The starting design was a nanobody that sat against a PRC-barrel domain-containing protein from Sphingomonadaceae, using all three complementarity-determining regions (CDRs) and part of its framework. All structures and binding effects described here were predicted by a model, and experiments might show otherwise.

Target sequence: MTDIVSEYRHDLIASDRVEGTVVYNRQGDKLGKISHFMVDKRSGQVRYALLSFGGFLGMGHVHYPLPWSMLAYDTDKGGYVIELAREVLEQAPHYLDEDRPAFDDAYGRNVYQYYGLIYPW

Starting nanobody, numbered sequentially rather than by an antibody scheme: EVQLVESGGGLVQPGGSLTLSCAASGFTNKHSITAWYRQAPGKKRELVAGVPSGGSTKYMDSVKGRFTISRDNAKNSVYLQMNSLRAEDTAVYYCAAQPLFDSDKEYWGQGTLVTVSS

Backbone model:
Amino acid sequence: MTDIVSEYRHDLIASDRVEGTVVYNRQGDKLGKISHFMVDKRSGQVRYALLSFGGFLGMGHVHYPLPWSMLAYDTDKGGYVIELAREVLEQAPHYLDEDRPAFDDAYGRNVYQYYGLIYPW
Amino acid sequence: EVQLVESGGGLVQPGGSLTLSCAASGFTNKHSITAWYRQAPGKKRELVAGVPSGGSTKYMDSVKGRFTISRDNAKNSVYLQMNSLRAEDTAVYYCAAQPLFDSDKEYWGQGTLVTVSS
Repeated sequence: MTDIVSEYRHDLIASDRVEGTVVYNRQGDKLGKISHFMVDKRSGQVRYALLSFGGFLGMGHVHYPLPWSMLAYDTDKGGYVIELAREVLEQAPHYLDEDRPAFDDAYGRNVYQYYGLIYPW
Repeated sequence: EVQLVESGGGLVQPGGSLTLSCAASGFTNKHSITAWYRQAPGKKRELVAGVPSGGSTKYMDSVKGRFTISRDNAKNSVYLQMNSLRAEDTAVYYCAAQPLFDSDKEYWGQGTLVTVSS
């Protein structure tokens, strides 16, 4: 009997289980919640998870587009964890509700480059 | 301890100007959503102007062109420059912040009274 057991071979998550989920850093700070995914229409791959906070008394939300691969789910916390230095997120690309970018390839390359990742689309 | 302290309120004639200050301690305001709210007698508290850490500012329609929100990171402070004041701007003005690294918390100052009257 092998110790190589199964659970990661068919990992799926329903989108409504991701949306509204809290995102933490390694230190346990609550950074915000996932508002939704941005999915590439052609490949079906998630280009971004949008980390969002705000929404208090007429203030809109601030959105941080994150490459999906940066998120790891932690069942004990019931949320996602990002392995980012505080300074990296503090300087990261973000936008307000009313300043939503076009999400064109130039924007995507800028976001992925910021996080040191290859933009494959 | 987290504190937000407003200052700069007072009595001013219509058409006059005031600068409100919001000094933060216990967290770095640079990386927060910070906003000014106001509450006139008998009315609900309303957003006046806000600034997230990234610099895009938001204003309620009635103050656009008259009020300017700004951030001074060296002093951990946010300011509201209020020009061309009107009687309807009379209210208690509150500073509020929602920090990035404590995003489920909202911090409020005590308020500062602005009275615009002839």

Binder residues Ile33, Ala35, Tyr37, Leu47 and Gln98 lined a hydrophobic, glycine-rich target segment running from Phe53 to Met59. CDR2 lay beside target Leu96, while CDR3 reached target Lys30 and the helix bearing Leu89. Each candidate was made from, and compared with, the best design so far, called the reference.

The first candidate carried Ala35Asp in CDR1, where alanine had rested against target Met59. It was predicted to bind far more weakly. It could not be placed reliably on the target, probably because a carboxylate is costly to bury beside methionine.

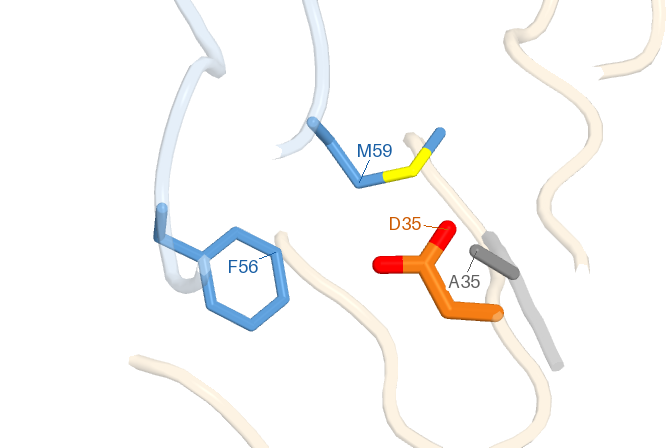
Ala35Asp near target Phe56 and Met59, with the old side chain gray, the new one orange and target residues blue. Dashes in these pictures mark polar contacts in a single prediction; the text follows the consensus of the predictions, so the two can differ.

Ser103Tyr replaced a CDR3 serine that hydrogen-bonded to the backbone of target Lys30, Leu31 and Gly32 and touched Phe53. Predicted binding was essentially unchanged. Tyrosine kept the backbone-to-backbone bond with target Lys30 and reached Val22 and Lys33, so added packing may have offset the other hydrogen bonds it lost.

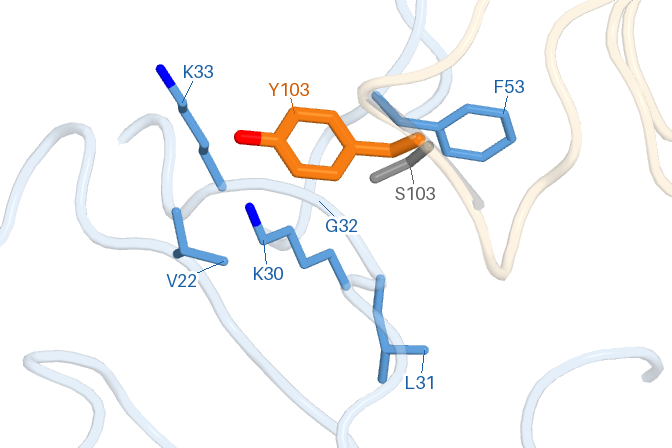
Ser103Tyr with target Val22, Lys30 to Lys33, and Phe53.

Gln98Gly removed a CDR3 side chain that lay against target Phe53 and Gly54 and hydrogen-bonded to the latter's backbone. The candidate was predicted to bind much more weakly. No dependable pose emerged, suggesting that glutamine helped seat the target loop or that glycine loosened CDR3.

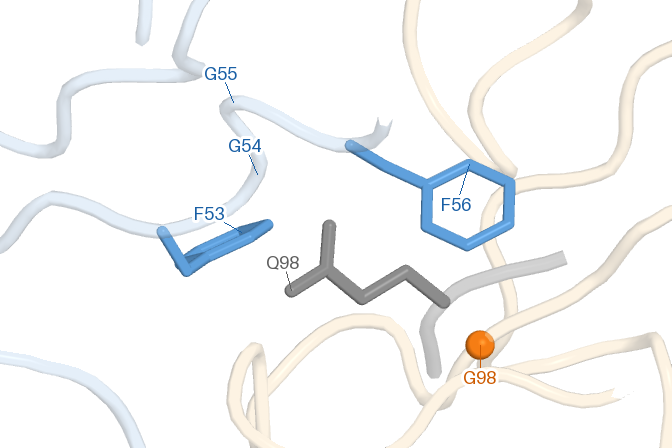
Gln98Gly with target Phe53 to Phe56.

In CDR2, Lys58Asn shortened a residue that hydrogen-bonded to the backbone of target Gly58. Modelled binding stayed about the same. Asparagine only grazed target Met59, which implied that this hydrogen bond contributed little.

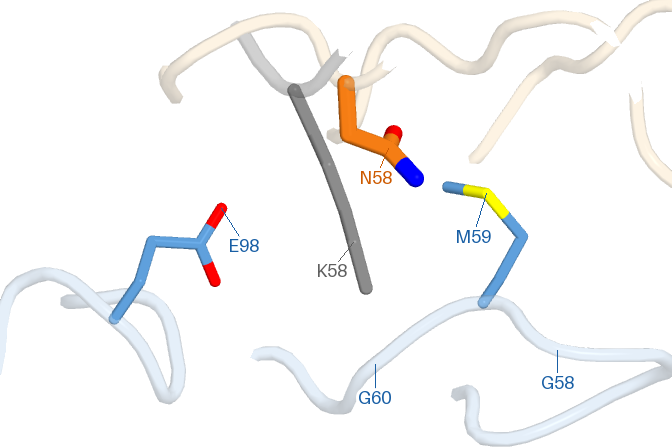
Lys58Asn with target Gly58 to Gly60 and Glu98.

Ser53Leu enlarged a CDR2 residue in marginal contact with target Tyr64 and His94. It made no appreciable difference to predicted binding. Leucine met target Phe53 and Val62, and its backbone bonded to His94, but binder Leu100 lost target Leu89, perhaps cancelling the gain.

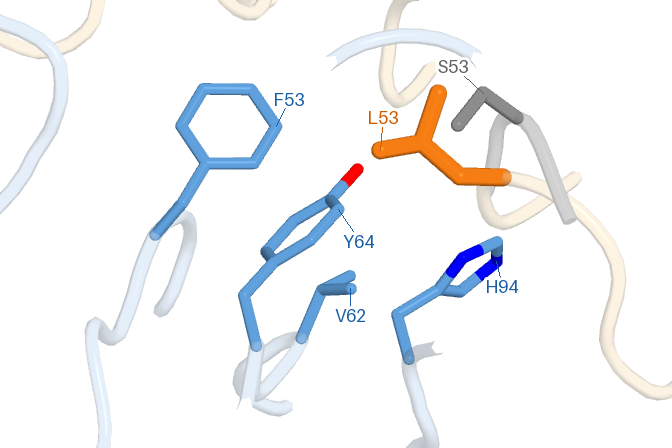
Ser53Leu with target Phe53, Val62, Tyr64 and His94.

Gly50Trp put a large ring where CDR2 had only brushed target Met59. Computed binding remained level with the reference. Tryptophan covered target Met59, Gly60 and Leu96, and binder Lys58 gained a salt bridge to target Glu98, while binder Gln98 lost packing against target Gly54. These contacts did not clearly explain the lack of benefit.

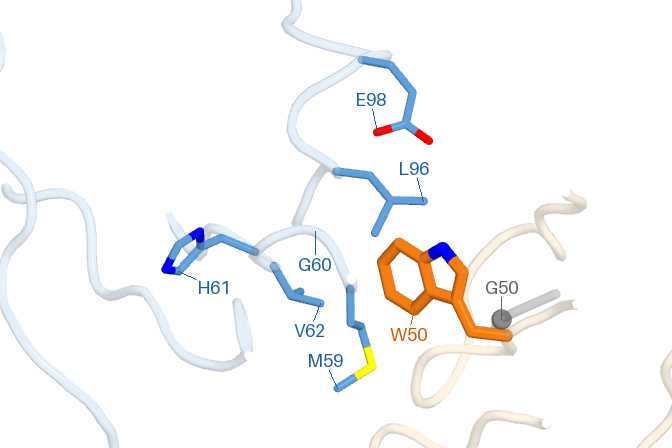
Gly50Trp with target Met59, Gly60, Leu96 and Glu98.

Pro52Ile exchanged a CDR2 proline that leaned on target Leu96. This candidate was predicted to bind more tightly and became the reference. Isoleucine spanned target Val62 and Leu96, and its branched side chain probably filled that hydrophobic gap better. The gain came although binder Gln98 lost its hydrogen bond to target Gly54 and binder Trp108 parted from target Leu57.

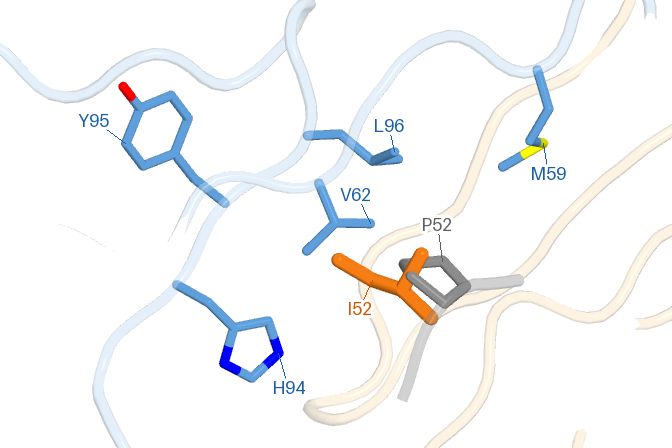
Pro52Ile with target Val62, Tyr95 and Leu96.

Lys58Met altered a lysine that, in the new reference, bonded to the target Gly58 backbone, touched Met59 and formed a salt bridge with Glu98. The resulting nanobody was predicted to bind more weakly. Methionine kept only the contact with target Met59. Loss of the charge pair likely outweighed contacts recovered by binder Gln98 and Trp108; the tolerated asparagine had been tried before that pair existed.

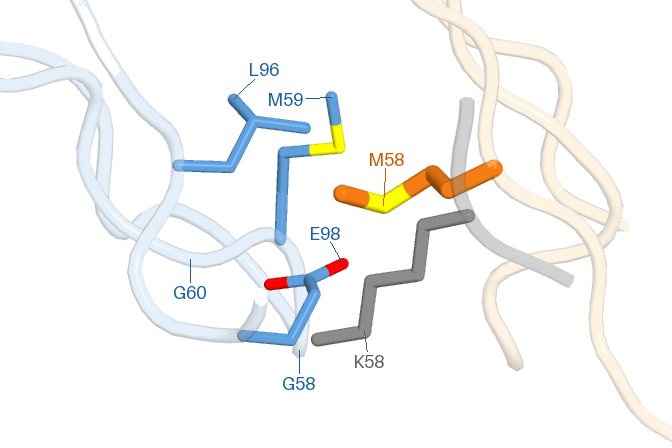
Lys58Met with target Gly58, Met59 and Glu98.

Ser56Gly trimmed a CDR2 serine that now scarcely reached target Leu96 and Asp99. Predicted affinity hardly moved. Glycine made no lasting contact, consistent with a peripheral position.

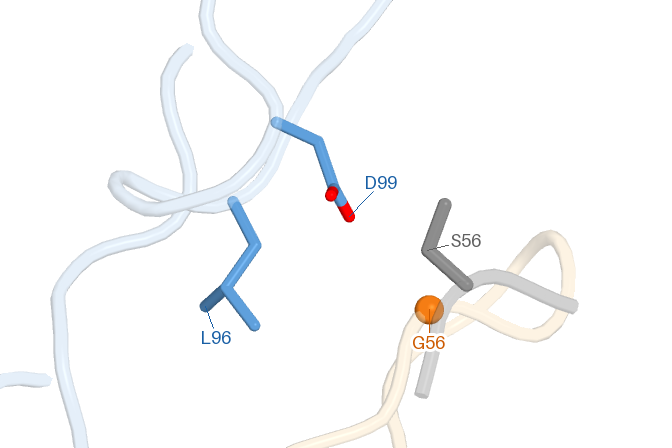
Ser56Gly with target Leu96 and Asp99.

Ser103Leu replaced the serine bonded to the target backbone from Lys30 to Gly32. The candidate was expected to bind about as well as the reference. Like tyrosine, leucine retained the backbone pairing with target Lys30 and added Val22 and Lys33, while nearby CDR3 contacts rearranged. The main chain seemed to matter more here than the side chain.

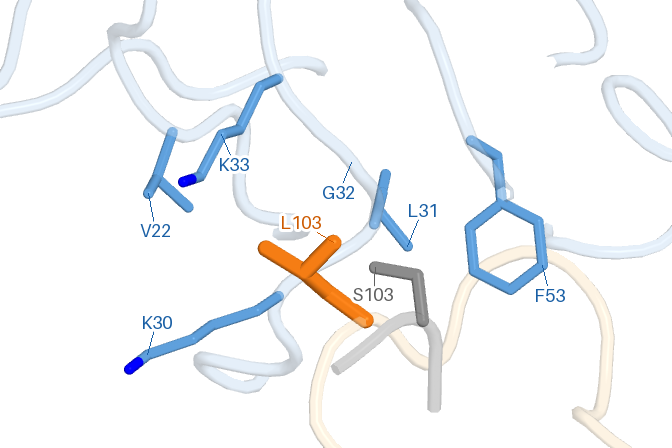
Ser103Leu with target Val22, Lys30 to Lys33, and Phe53.

Lys58Leu placed a branched hydrocarbon where lysine had engaged target Gly58, Met59 and Glu98. According to the prediction, it bound more weakly. Its pose was too uncertain to assign contacts, but leucine's inability to form the salt bridge was a plausible cause.

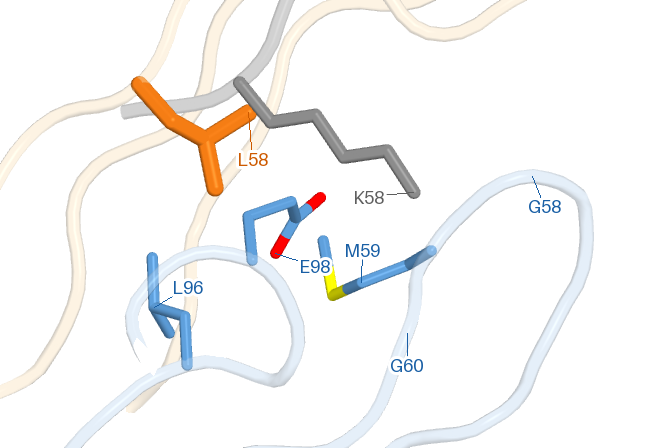
Lys58Leu with target Gly58 to Gly60, Leu96 and Glu98.

Ser53Pro changed a serine whose backbone now hydrogen-bonded to target His94. With it, the nanobody was predicted to bind more tightly, and the replacement joined Pro52Ile in the reference. Proline kept that bond and touched target Phe53, while binder Gln98 regained its bond to target Gly54. Because leucine had earlier reached target Phe53 without benefit, proline may have helped mainly by restraining CDR2.

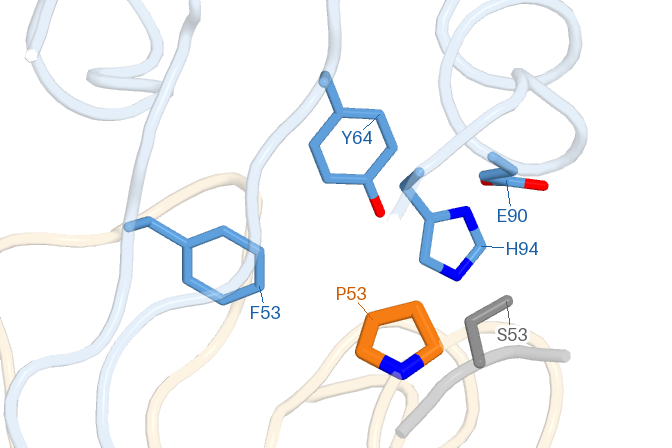
Ser53Pro with target Phe53, Tyr64, Glu90 and His94.

Lys58Leu was then applied to this reference, in which lysine still contacted target Gly58, Met59 and Glu98. Again the candidate was predicted to bind more weakly. Leucine touched only target Met59, and binder Pro53 lost its bond to target His94. Hydrophobic packing appeared to be a poor substitute for lysine's polar contacts.

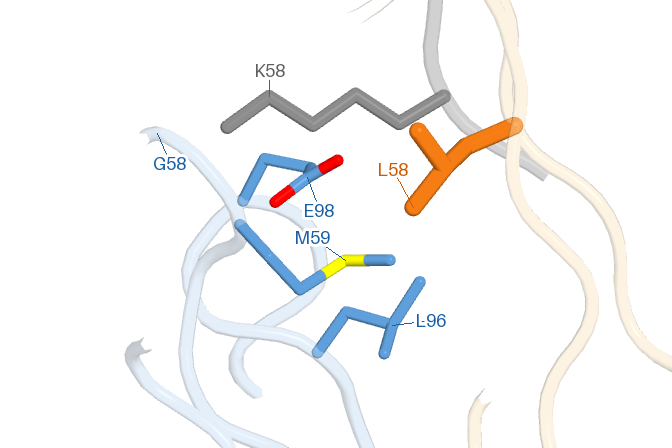
Lys58Leu with target Gly58, Met59, Leu96 and Glu98.

Gln98Gly also recurred, now removing contacts with target Gly54 and Phe56, including the hydrogen bond. This nanobody was modelled as binding more weakly. Glycine merely skimmed target Leu57, and the pose shifted: CDR2 gained contacts with target His94 while binder Ile33 left target Phe53 and Val62. Glutamine thus seemed to keep the interface in register.

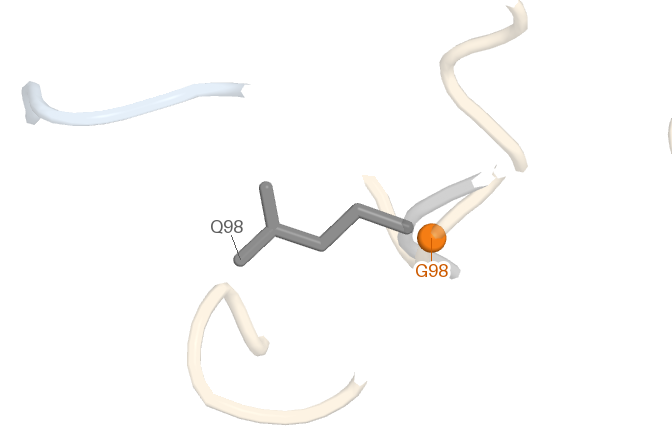
Gln98Gly, with the old binder superimposed on the new pose.

Leu100Pro altered a CDR3 leucine nestled among target Phe53, Tyr64 and Leu89. The proline variant was predicted to bind more weakly. Its ring reached only target Phe53, and binder Ser103 lost a hydrogen bond to target Lys30. Proline probably left the hydrophobic patch underfilled and distorted the loop.

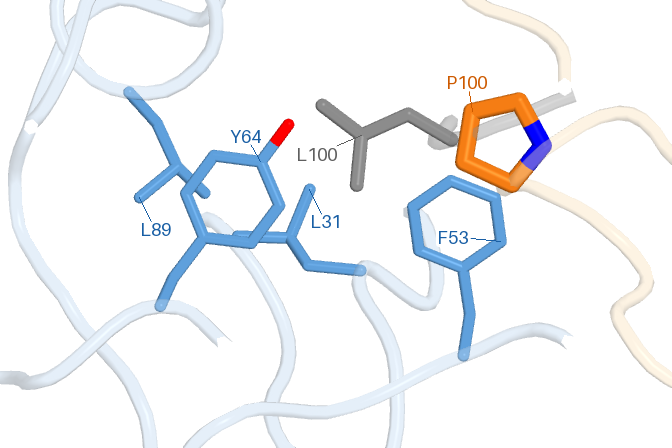
Leu100Pro with target Leu31, Phe53, Tyr64 and Leu89.

Gly54Asn added a side chain to a CDR2 glycine in faint contact with target His94. Predicted to bind more tightly, this candidate became the reference. Asparagine lay against target His94 and hydrogen-bonded both to that residue's backbone and through its own, while binder Ile52 gained target Tyr95. These contacts apparently outweighed losses that included the bonds from binder His31 and Pro53 to target Glu90 and His94, respectively.

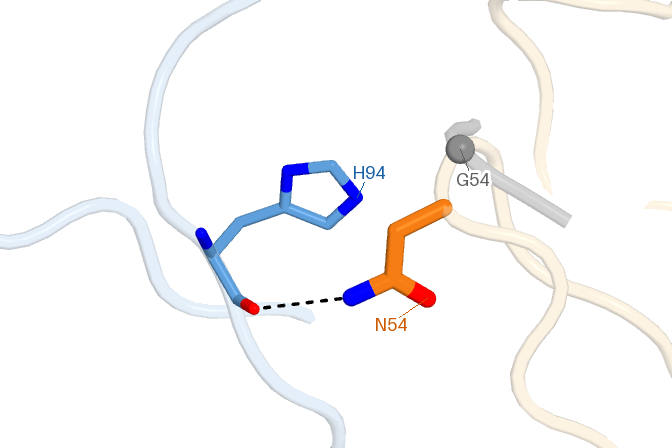
Gly54Asn with target His94.

Asp102Arg reversed the charge of a CDR3 residue at the fringe of target Lys30. Predicted binding was little affected. Arginine's contact was equally tenuous, so charge probably counted for little here.

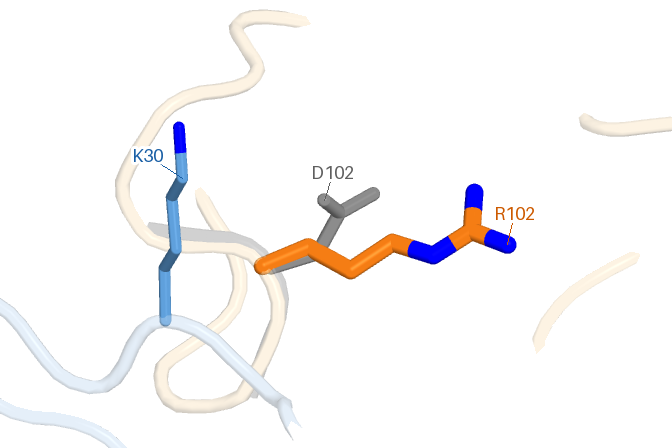
Asp102Arg with target Lys30.

Leu100Pro was repeated on the current reference, where leucine still met target Phe53, Tyr64 and Leu89. Once more, the nanobody was expected to bind more weakly. Proline retained only target Phe53, and binder Ser103 lost its backbone pairing with target Lys30, again suggesting a disturbance that spread along CDR3.

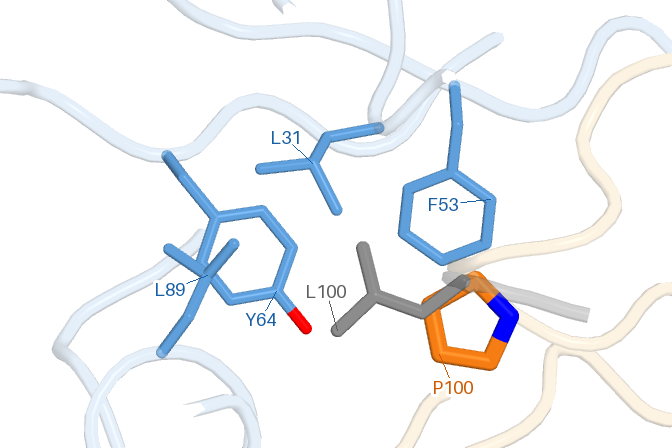
Leu100Pro beside target Leu31, Phe53, Tyr64 and Leu89.

Thr34Met changed a CDR1 residue with no persistent target contact. Computed binding was comparable to that of the reference. Methionine likewise stayed off the target, which probably explained the tolerance, although binder His31 regained its bond to target Glu90 and binder Ile33 lost target Phe56.

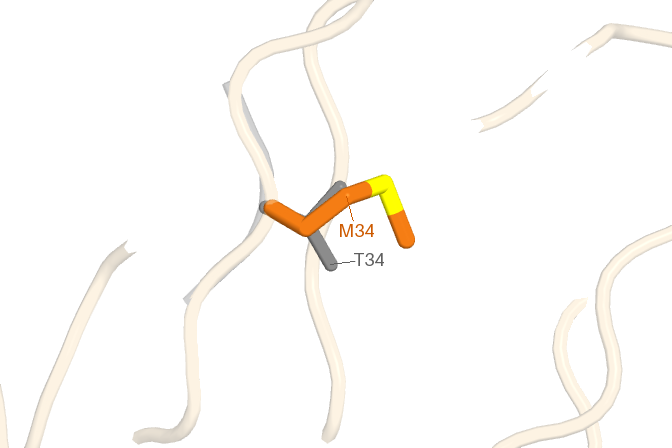
Thr34Met, with no target residue near enough to be drawn.

The best design combined Pro52Ile, Ser53Pro and Gly54Asn. It was predicted to bind far more tightly than the starting nanobody, with a confidently modelled interface.

Final sequence: EVQLVESGGGLVQPGGSLTLSCAASGFTNKHSITAWYRQAPGKKRELVAGVIPNGSTKYMDSVKGRFTISRDNAKNSVYLQMNSLRAEDTAVYYCAAQPLFDSDKEYWGQGTLVTVSS

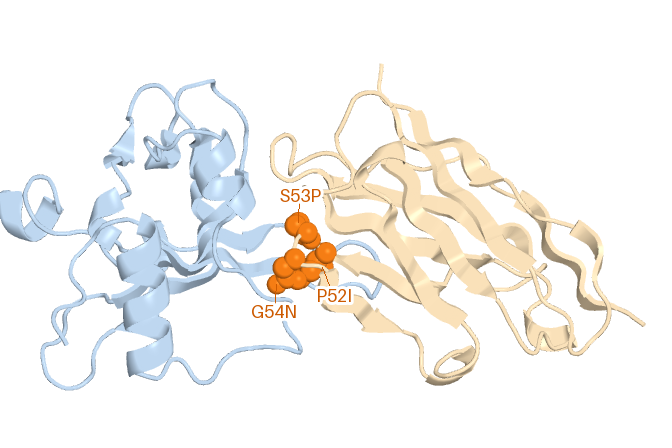
The final complex, with the target pale blue, the binder pale orange and side chains that differ from the start as orange spheres.

Overall, the predictions favored a binder that cradled the target's Phe53 to Met59 segment with nonpolar and aromatic residues, including Ile33, Tyr37 and Leu47, and steadied it with Gln98. They also favored binder Leu100, long enough to span target Phe53, Tyr64 and Leu89. In CDR2, the preferred pattern was a branched hydrophobic residue at 52, proline at 53, a hydrogen-bonding amide at 54 facing target His94, and lysine at 58 near target Glu98, although that pair touched without a salt bridge in the final model. Binder positions 34, 50, 56, 102 and 103 accepted the replacements tried without predicted gain. The predictions argued against an acid at 35, glycine at 98, proline at 100 and hydrophobic substitutes for the lysine at 58.